How can a small helical protein hold on to a surface where oily and polar side chains lie side by side? The helices of this site on the YgaB-like protein from Bacillaceae mix aliphatic and aromatic groups with amides and carboxylates. A binder must cover the nonpolar parts without crowding them, and give a partner to any polar group it takes out of water.

The target sequence is MQQRFNQLVSEQLATMDKLLFLQAEIERFQKLENDLIELQELTKVQSLKTEIFQKKRELKEIHRIFQEQTDDVIRSYQEEYNEVTT

The starting design, a 72-residue minibinder, is SEEMRELLIMRAGLEAAIEDYAEMFEDLERRGDLRKARRILLILRFFERRLRRVERQIRELERELAGDDDDD

Predicted structure:
């Protein structure tokens, strides 16, 4: 029970690392997009927009995984409180 | 009701998780592990958001149960 909880927390931390990294990448790419617009590098802007879109889709999937992990943590407390097996 | 019982159990689980994660956050901050502390804080915010949703569901169900006999 304690070891399962620690494993769930570790998985959440790893997923949060991925979320934060991807959010930071999107922010950097959006800043670069603004610079390229100012420089009128429109072909590069279009390519970057495609990259940003794909990263945002990946972020949505990681958020979904994180929500599932959050539910797993909550269930671990419910199982302790319920004592259904006893 | 069974639905109300399930919501109350979920609320209790969320409250326990929030307490534990808040303690983890403070421990990490004291150790200077600010990267992990930030991650735990963000996870804590997800738990808090979920708890607020559960509390709304409880209030909605309480109103529904109170009104089922004579209110619409």
């Amino acid at each position: 029970m304690q070891q399962r909880f620690n494993q769930l927390v570790s998985e959440q931390l790893a997923t949060m690392d991925k979320l934060l990294f991807l959010q930071a990448e999107i922010e950097r790419f959006q800043k670069l997009e603004n610079d390229l617009i100012e420089l009128q590098e429109l072909t590069k802007v279009q390519s970057l927009k495609t990259e940003i879109f794909q990263k945002k889709r990946e972020l949505k999937e990681i958020h979904r995984i994180f929500q599932e992990q959050t539910d797993d943590v909550i269930r671990s407390y419910q199982e302790e409180y319920n004592e259904v097996t006893t | 009701s069974e639905e109300m019982r399930e919501l109350l159990i979920m609320r209790a689980g969320l409250e326990a998780a929030i307490e534990d994660y808040a303690e983890m956050f403070e421990d990490l901050e004291r150790r200077g592990d600010l990267r992990k502390a930030r991650r735990i804080l963000l996870i804590l915010r997800f738990f808090e958001r979920r708890l607020r949703r559960v509390e709304r569901q409880i209030r909605e169900l309480e109103r529904e149960l109170a009104g089922d006999d004579d209110d619409d």

All structures and binding effects described here come from computational prediction, not from experiment. Each variant is made from the working design, the best so far, and is compared with it. Edits always refer to the binder, which meets the target with its first and second helices.

What happens when R39->F and I43->Y are made together in the second helix?

Result: The pair is expected to reduce affinity sharply and is discarded. Binder R39 lies against the target's M16 and forms a salt bridge with its D17, while binder I43 rests on the target's Q12 and F66. The variant has no reliable modelled placement. Phenylalanine cannot pair with a carboxylate, and tyrosine may be too bulky for the isoleucine's space, but the two effects cannot be separated.

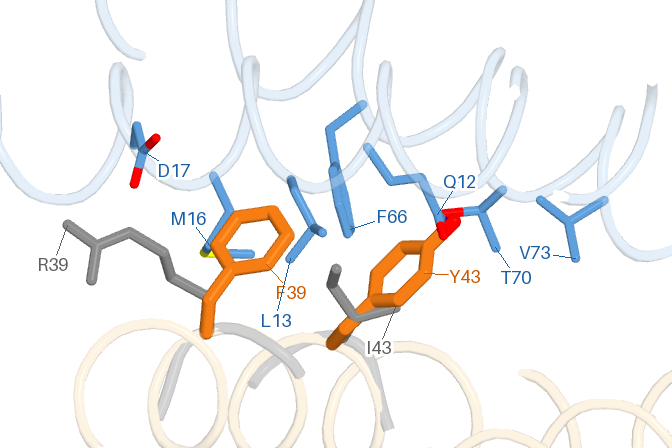
I43->Y and R39->F overlaid on the earlier pose near target Q12, M16, D17 and F66, with old side chains gray, new ones orange and target residues blue. Dashes in these pictures mark polar contacts in a single prediction; the text counts only contacts that most of the models share.

What does A16->G do in the first helix?

Result: The predicted effect is neutral, so alanine stays. Its methyl group sits against the target's Y77, which glycine only grazes, and binder D20 gains contact with the target's F5. This methyl appears to contribute little.

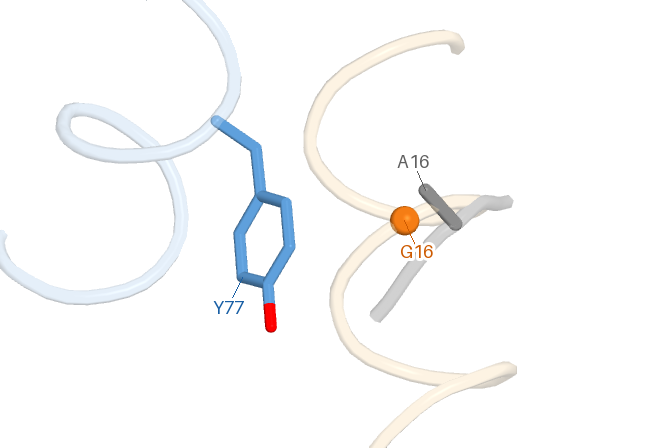
A16->G beside target Y77.

How does the binder respond to A17->V with R50->E, one edit in each helix?

Result: The modelled interface deteriorates, and neither edit is kept. Valine retains the alanine's contact with target Y77 and adds target V73, while binder I9 reaches target Y81. Glutamate, however, gives up the arginine's salt bridge to target D71 and finds no lasting partner. Placing an acid near an acid is a plausible cause, although the branched valine may also fit poorly.

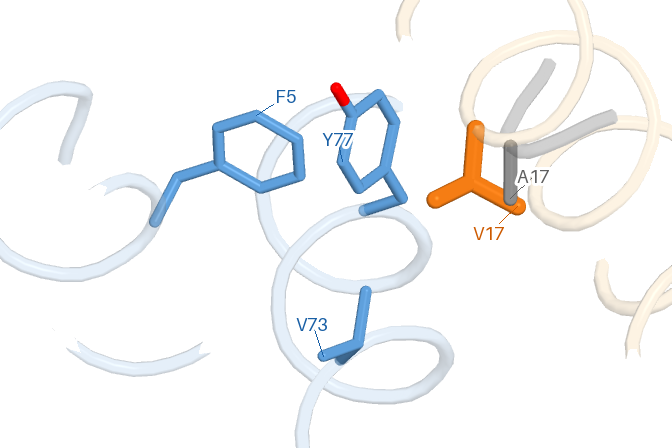
A17->V with target F5, V73 and Y77.

What follows from G13->A in the first helix?

Result: This edit is expected to enhance affinity, and it enters the working design. Glycine hardly reaches the target's Y77, whereas alanine nestles against both Y77 and Q78. Elsewhere, binder I9 meets target Y81, binder Y21 leans on target Q12, and binder R35 forms a salt bridge with target D17. The methyl probably fills a small gap, and alanine also favors a helix more than glycine does.

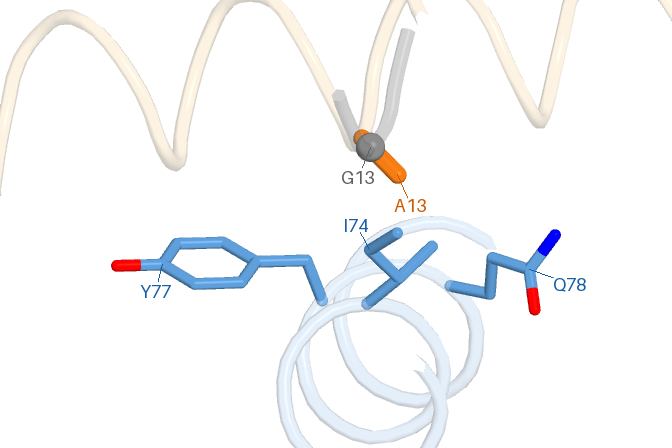
G13->A among target I74, Y77 and Q78.

What is the effect of combining A13->K in the first helix with R35->L in the second?

Result: The combination is predicted to be strongly deleterious and is dropped. Binder A13 had fitted against target Y77 and Q78, and binder R35 had paired with target D17; now the complex cannot be modelled with confidence. A long, charged lysine may not fit where a methyl does, and leucine cannot make a salt bridge. Either could contribute.

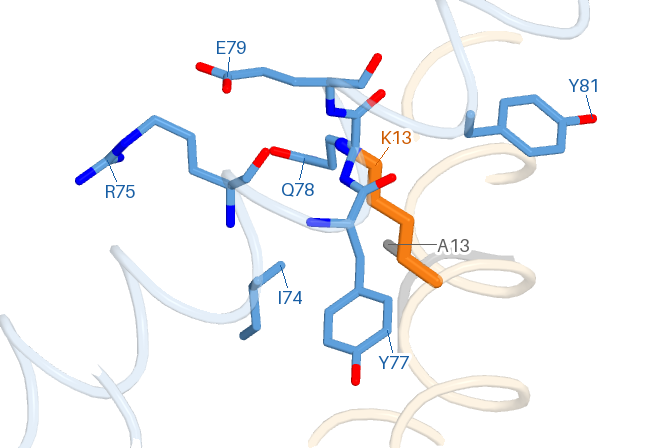
A13->K overlaid on the earlier pose, near target I74, Y77, Q78 and Y81.

How does Y21->N, in the first helix, compare with the working design?

Result: The predicted effect is negative, and tyrosine remains. Its ring lies against the target's F5, V9, Q12 and V73, and it hydrogen bonds to that Q12. Asparagine merely brushes F5 and V9. New contacts from binder D20 to target F5 and from binder I43 to target L13 do not compensate, probably because a short amide leaves this largely nonpolar patch poorly covered.

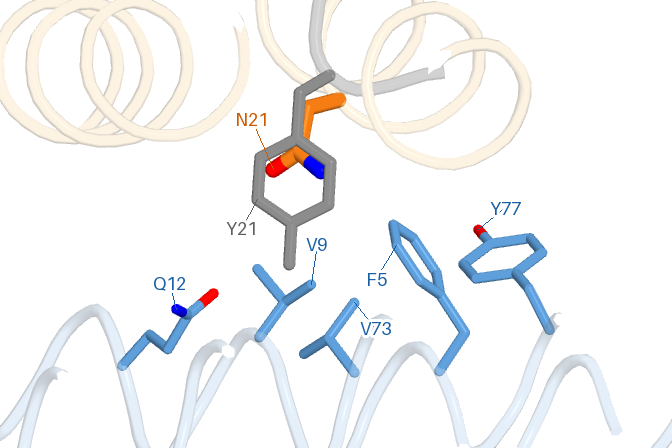
Y21->N facing target F5, V9, Q12 and V73.

What happens with A17->M and R50->F together?

Result: These edits are expected to reduce affinity and are not carried forward. The binder adopts a different pose. Position 17 leaves target Y77 for target F66, Q67 and T70, and position 50 leaves target D71 and I74 for target L19 and Q23. Extra bulk at 17 or the lost salt bridge at 50 could each unsettle the original arrangement, so the new contacts are not simple local gains.

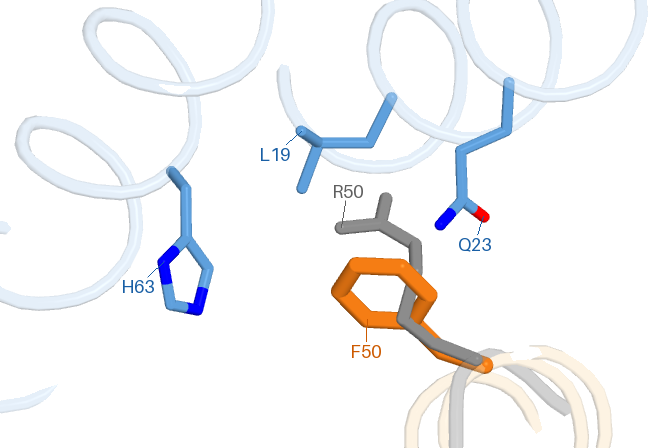
R50->F near target L19, Q23 and H63, with the old binder overlaid on the new pose.

What does I43->E do on its own?

Result: The modelled interface deteriorates severely, so isoleucine is retained. It normally sits against the target's Q12 and F66, and with glutamate no dependable pose emerges. This single edit shows that position 43 is sensitive. The likely reason is the cost of taking a carboxylate out of water without a positive partner.

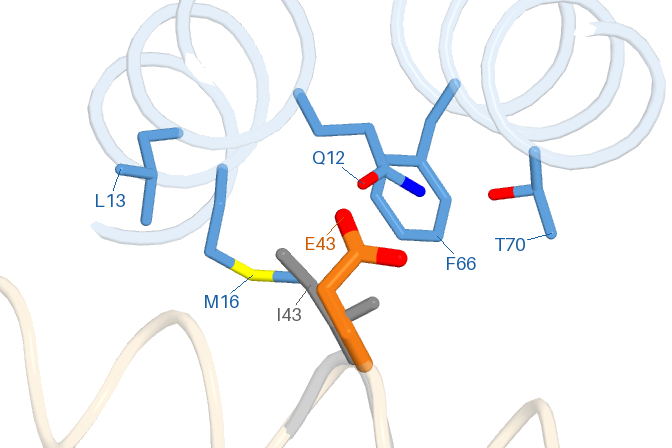
I43->E overlaid on the earlier pose, among target Q12, L13, M16, F66 and T70.

How does F46->H in the second helix fare?

Result: The edit is predicted to be neutral and is not adopted. Histidine lies against the target's F66 as phenylalanine does, though the salt bridge from binder R35 to target D17 disappears. A smaller, more polar ring seems adequate here, and that bridge looks dispensable.

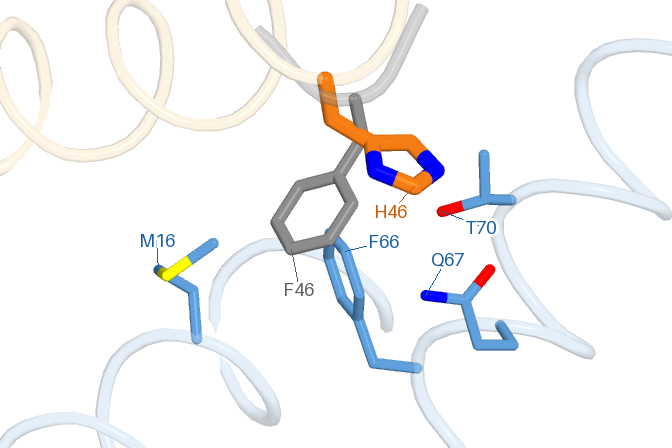
F46->H with target M16, F66, Q67 and T70.

What about F46->T at the same position?

Result: Threonine is expected to reduce affinity, and phenylalanine stays. The binder settles into another pose, in which position 46 touches target L13 instead of F66. Taken with the histidine variant, this suggests that a flat ring helps to seat the helix against the target's F66 in a way that a short, branched side chain cannot.

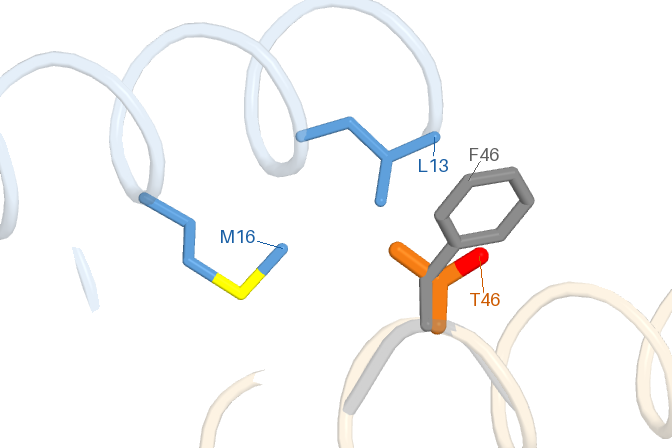
F46->T near target L13 and M16, with the old binder overlaid on the new pose.

What comes of M10->K with L14->I, both in the first helix?

Result: The modelled interface improves, and both edits join the working design. The old side chains both rest on target I74. Isoleucine keeps that contact, while lysine only skims target I74 and Q78. Binder D20 gains target F5 and binder I43 gains target L13, but binder Y21 no longer presses against target Q12 and V73. These mixed changes do not clearly explain the gain, and neither edit can be credited alone.

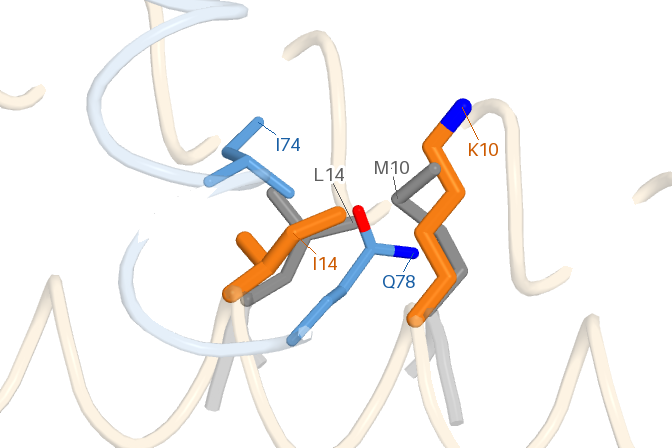
M10->K and L14->I beside target I74 and Q78.

What is expected of A16->Y?

Result: Predicted affinity is essentially unchanged, so the working design keeps alanine. Tyrosine contacts the same target residue, Y77, and binder D20 loses touch with target F5. Since glycine and tyrosine are both tolerated, position 16 probably lies at an open edge where size matters little.

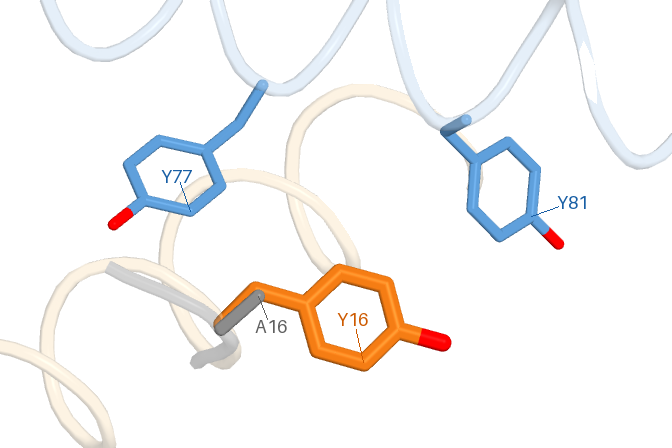
A16->Y next to target Y77 and Y81.

What does Y21->F change?

Result: The predicted effect is neutral, and the edit is left out. Phenylalanine still covers the target's F5 and V9 but lacks the hydroxyl that hydrogen bonds to its Q12. Set beside the asparagine variant, this points to the ring as the useful part of binder Y21.

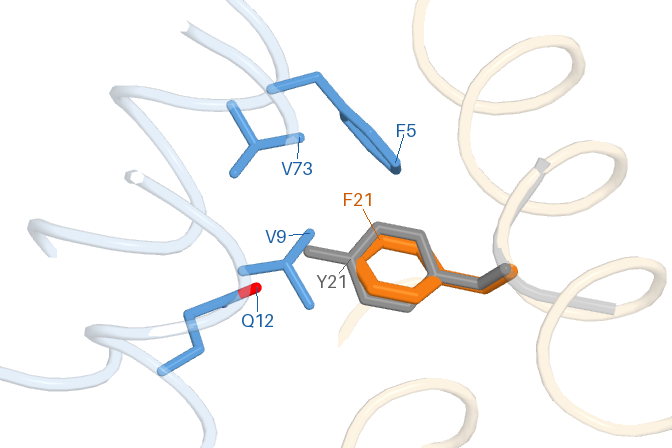
Y21->F facing target F5, V9, Q12 and V73.

How do R39->E and F47->L act together in the second helix?

Result: The pair is predicted to be neutral and is not kept. The pose changes, however. Binder R39 had spanned target L13, M16 and L20 and paired with D17, while glutamate touches only L13. Binder F47 had covered target Q12, T70, V73 and I74, while leucine just reaches F66. The contacts do not explain why so much loss is tolerated, and a different pose says little about what these positions need in the original one.

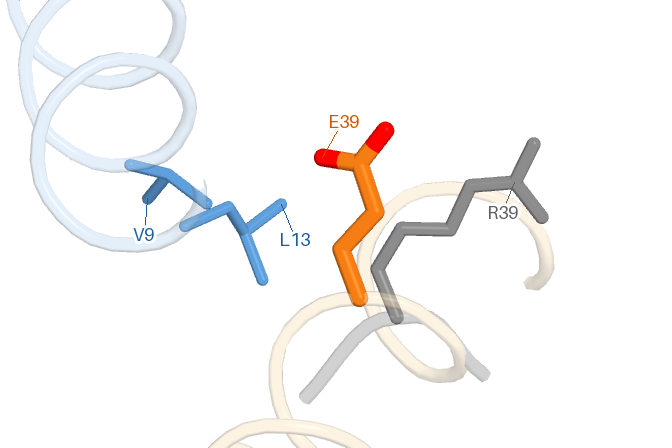
R39->E near target V9 and L13, with the old binder overlaid on the new pose.

What does F47->Y do?

Result: No real change in affinity is expected, and phenylalanine remains. Tyrosine preserves the contacts with target Q12, T70, V73 and I74 and adds a hydrogen bond to that Q12. Binder I43 and F46 gain target M16, while binder M24 loses target F5. The new bond may do no more than repay the hydroxyl's lost bonds to water.

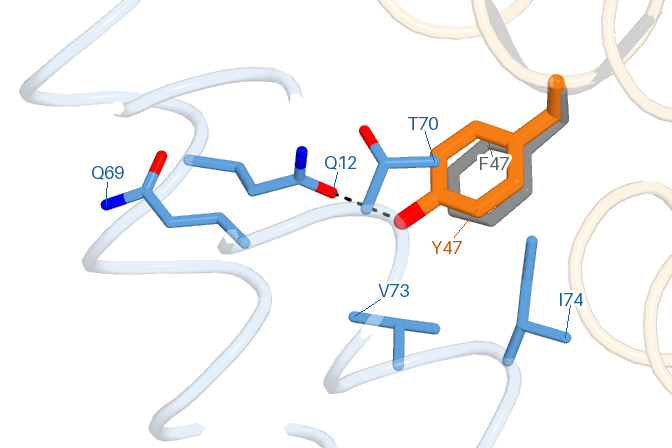
F47->Y among target Q12, T70, V73 and I74.

What follows from M24->V in the first helix?

Result: Valine is predicted to be beneficial and becomes part of the working design. Methionine touches the target's F5 and V9, whereas valine touches only F5, and binder K36 also loses contact with target L13. The contacts alone do not account for the improvement. A compact side chain may simply sit more easily here, with less flexibility to give up on binding.

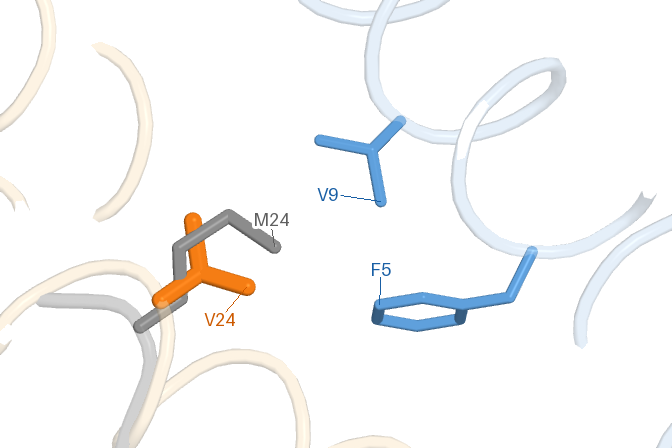
M24->V beside target F5 and V9.

How does I40->M in the second helix fare?

Result: The modelled interface neither improves nor deteriorates, so isoleucine stays. Both side chains lie against the target's L13, and binder Y21 regains contact with target V73. Branched and unbranched nonpolar groups appear to serve about equally well.

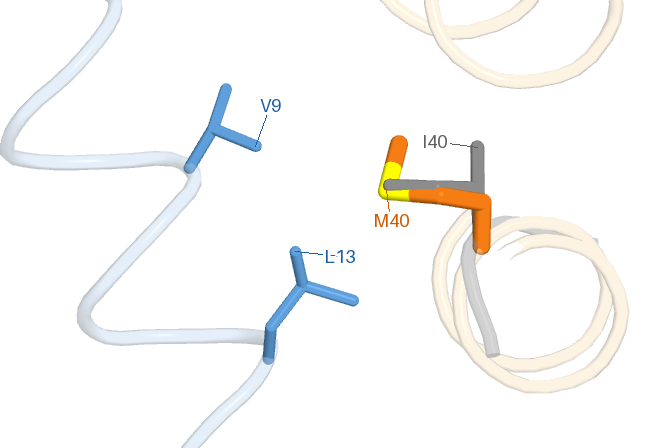
I40->M with target V9 and L13.

What if A16->G and I40->M are combined?

Result: The predicted effect is again neutral, and the working design is unchanged. Glycine trades the alanine's contact with target Y77 for a faint touch on Y77 and Y81. Methionine keeps target L13, and binder Y21 again reaches target V73. Edits tolerated separately are, in this case, tolerated together.

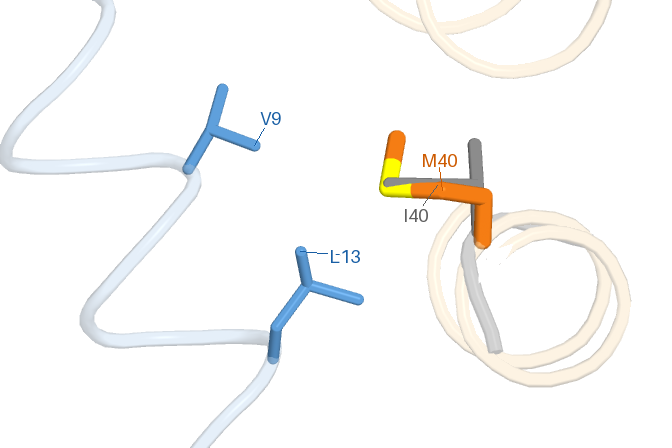
I40->M in the double variant, with target V9 and L13.

What happens with R35->N and R50->T, both in the second helix?

Result: The predicted effect is negative, and both arginines are retained. Position 35 has no persistent target contact before or after. Binder R50, by contrast, hydrogen bonds to the backbone and side chain of target Q67, lies along T70 and I74, and forms a salt bridge with D71; threonine keeps only I74. Binder F46 also loses target Q67, and binder F47 loses target Q12. The loss of R50 is the likelier cause, although it is not isolated.

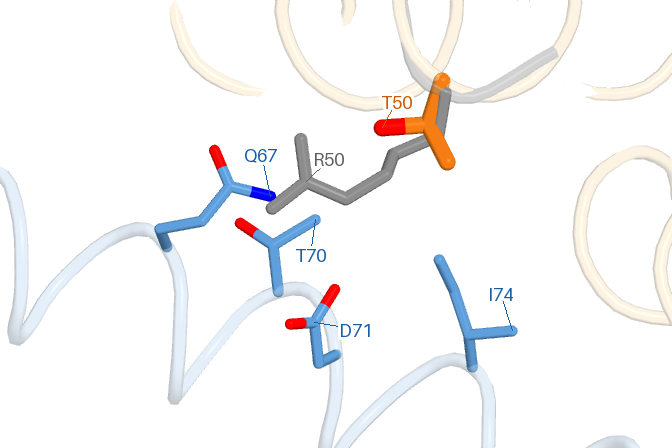
R50->T with target Q67, T70, D71 and I74.

The best design overall carries M10->K, G13->A, L14->I and M24->V. Its interface is modelled with confidence, and it is predicted to bind far better than the starting design.

Its sequence is SEEMRELLIKRAAIEAAIEDYAEVFEDLERRGDLRKARRILLILRFFERRLRRVERQIRELERELAGDDDDD

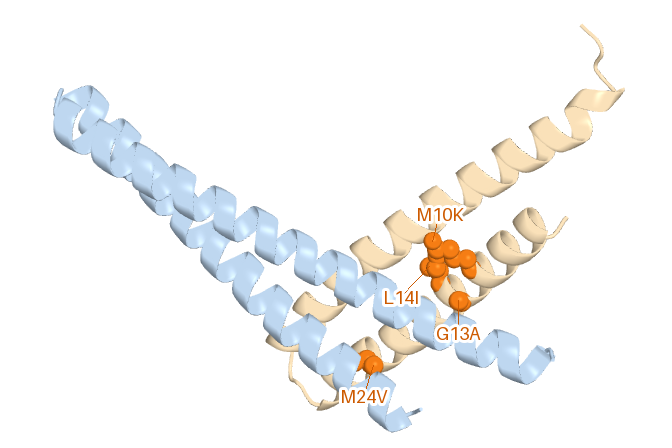
The whole final complex, with the target pale blue, the binder pale orange and side chains that differ from the start shown as orange spheres.

What, then, does this target want from a binder? Along the first helix, the predictions favor close fit over bulk. Position 13 does best with alanine against target Y77 and Q78, and alanine is also the safest choice at 17, though larger residues at either position were tried only alongside other edits. Position 21 calls for an aromatic ring over target F5 and V9, with the hydroxyl optional, and valine is preferred to methionine at 24. K10 and I14 are favored as a pair near target I74, while binder D20 keeps its hydrogen bond to target Y77 and was never varied.

Along the second helix, the predictions favor a nonpolar center flanked by arginines. Binder I43 sits against target Q12, L13 and F66, a ring at 46 meets target F66, and phenylalanine or tyrosine at 47 covers target T70, V73 and I74. Binder R50 pairs with target D71, and every variant that replaces it is predicted to be worse, though each includes another edit. The case for binder R39 opposite target D17 is weaker, since one variant does without it in a different pose. Position 16 is permissive, and 40 accepts isoleucine or methionine.

The changes to avoid, on these predictions, are an acid at 43, short polar side chains in place of the rings at 21 and 46, and probably long side chains at 13 or the loss of the positive charge at 50. An added contact or hydrogen bond does not by itself bring better predicted affinity.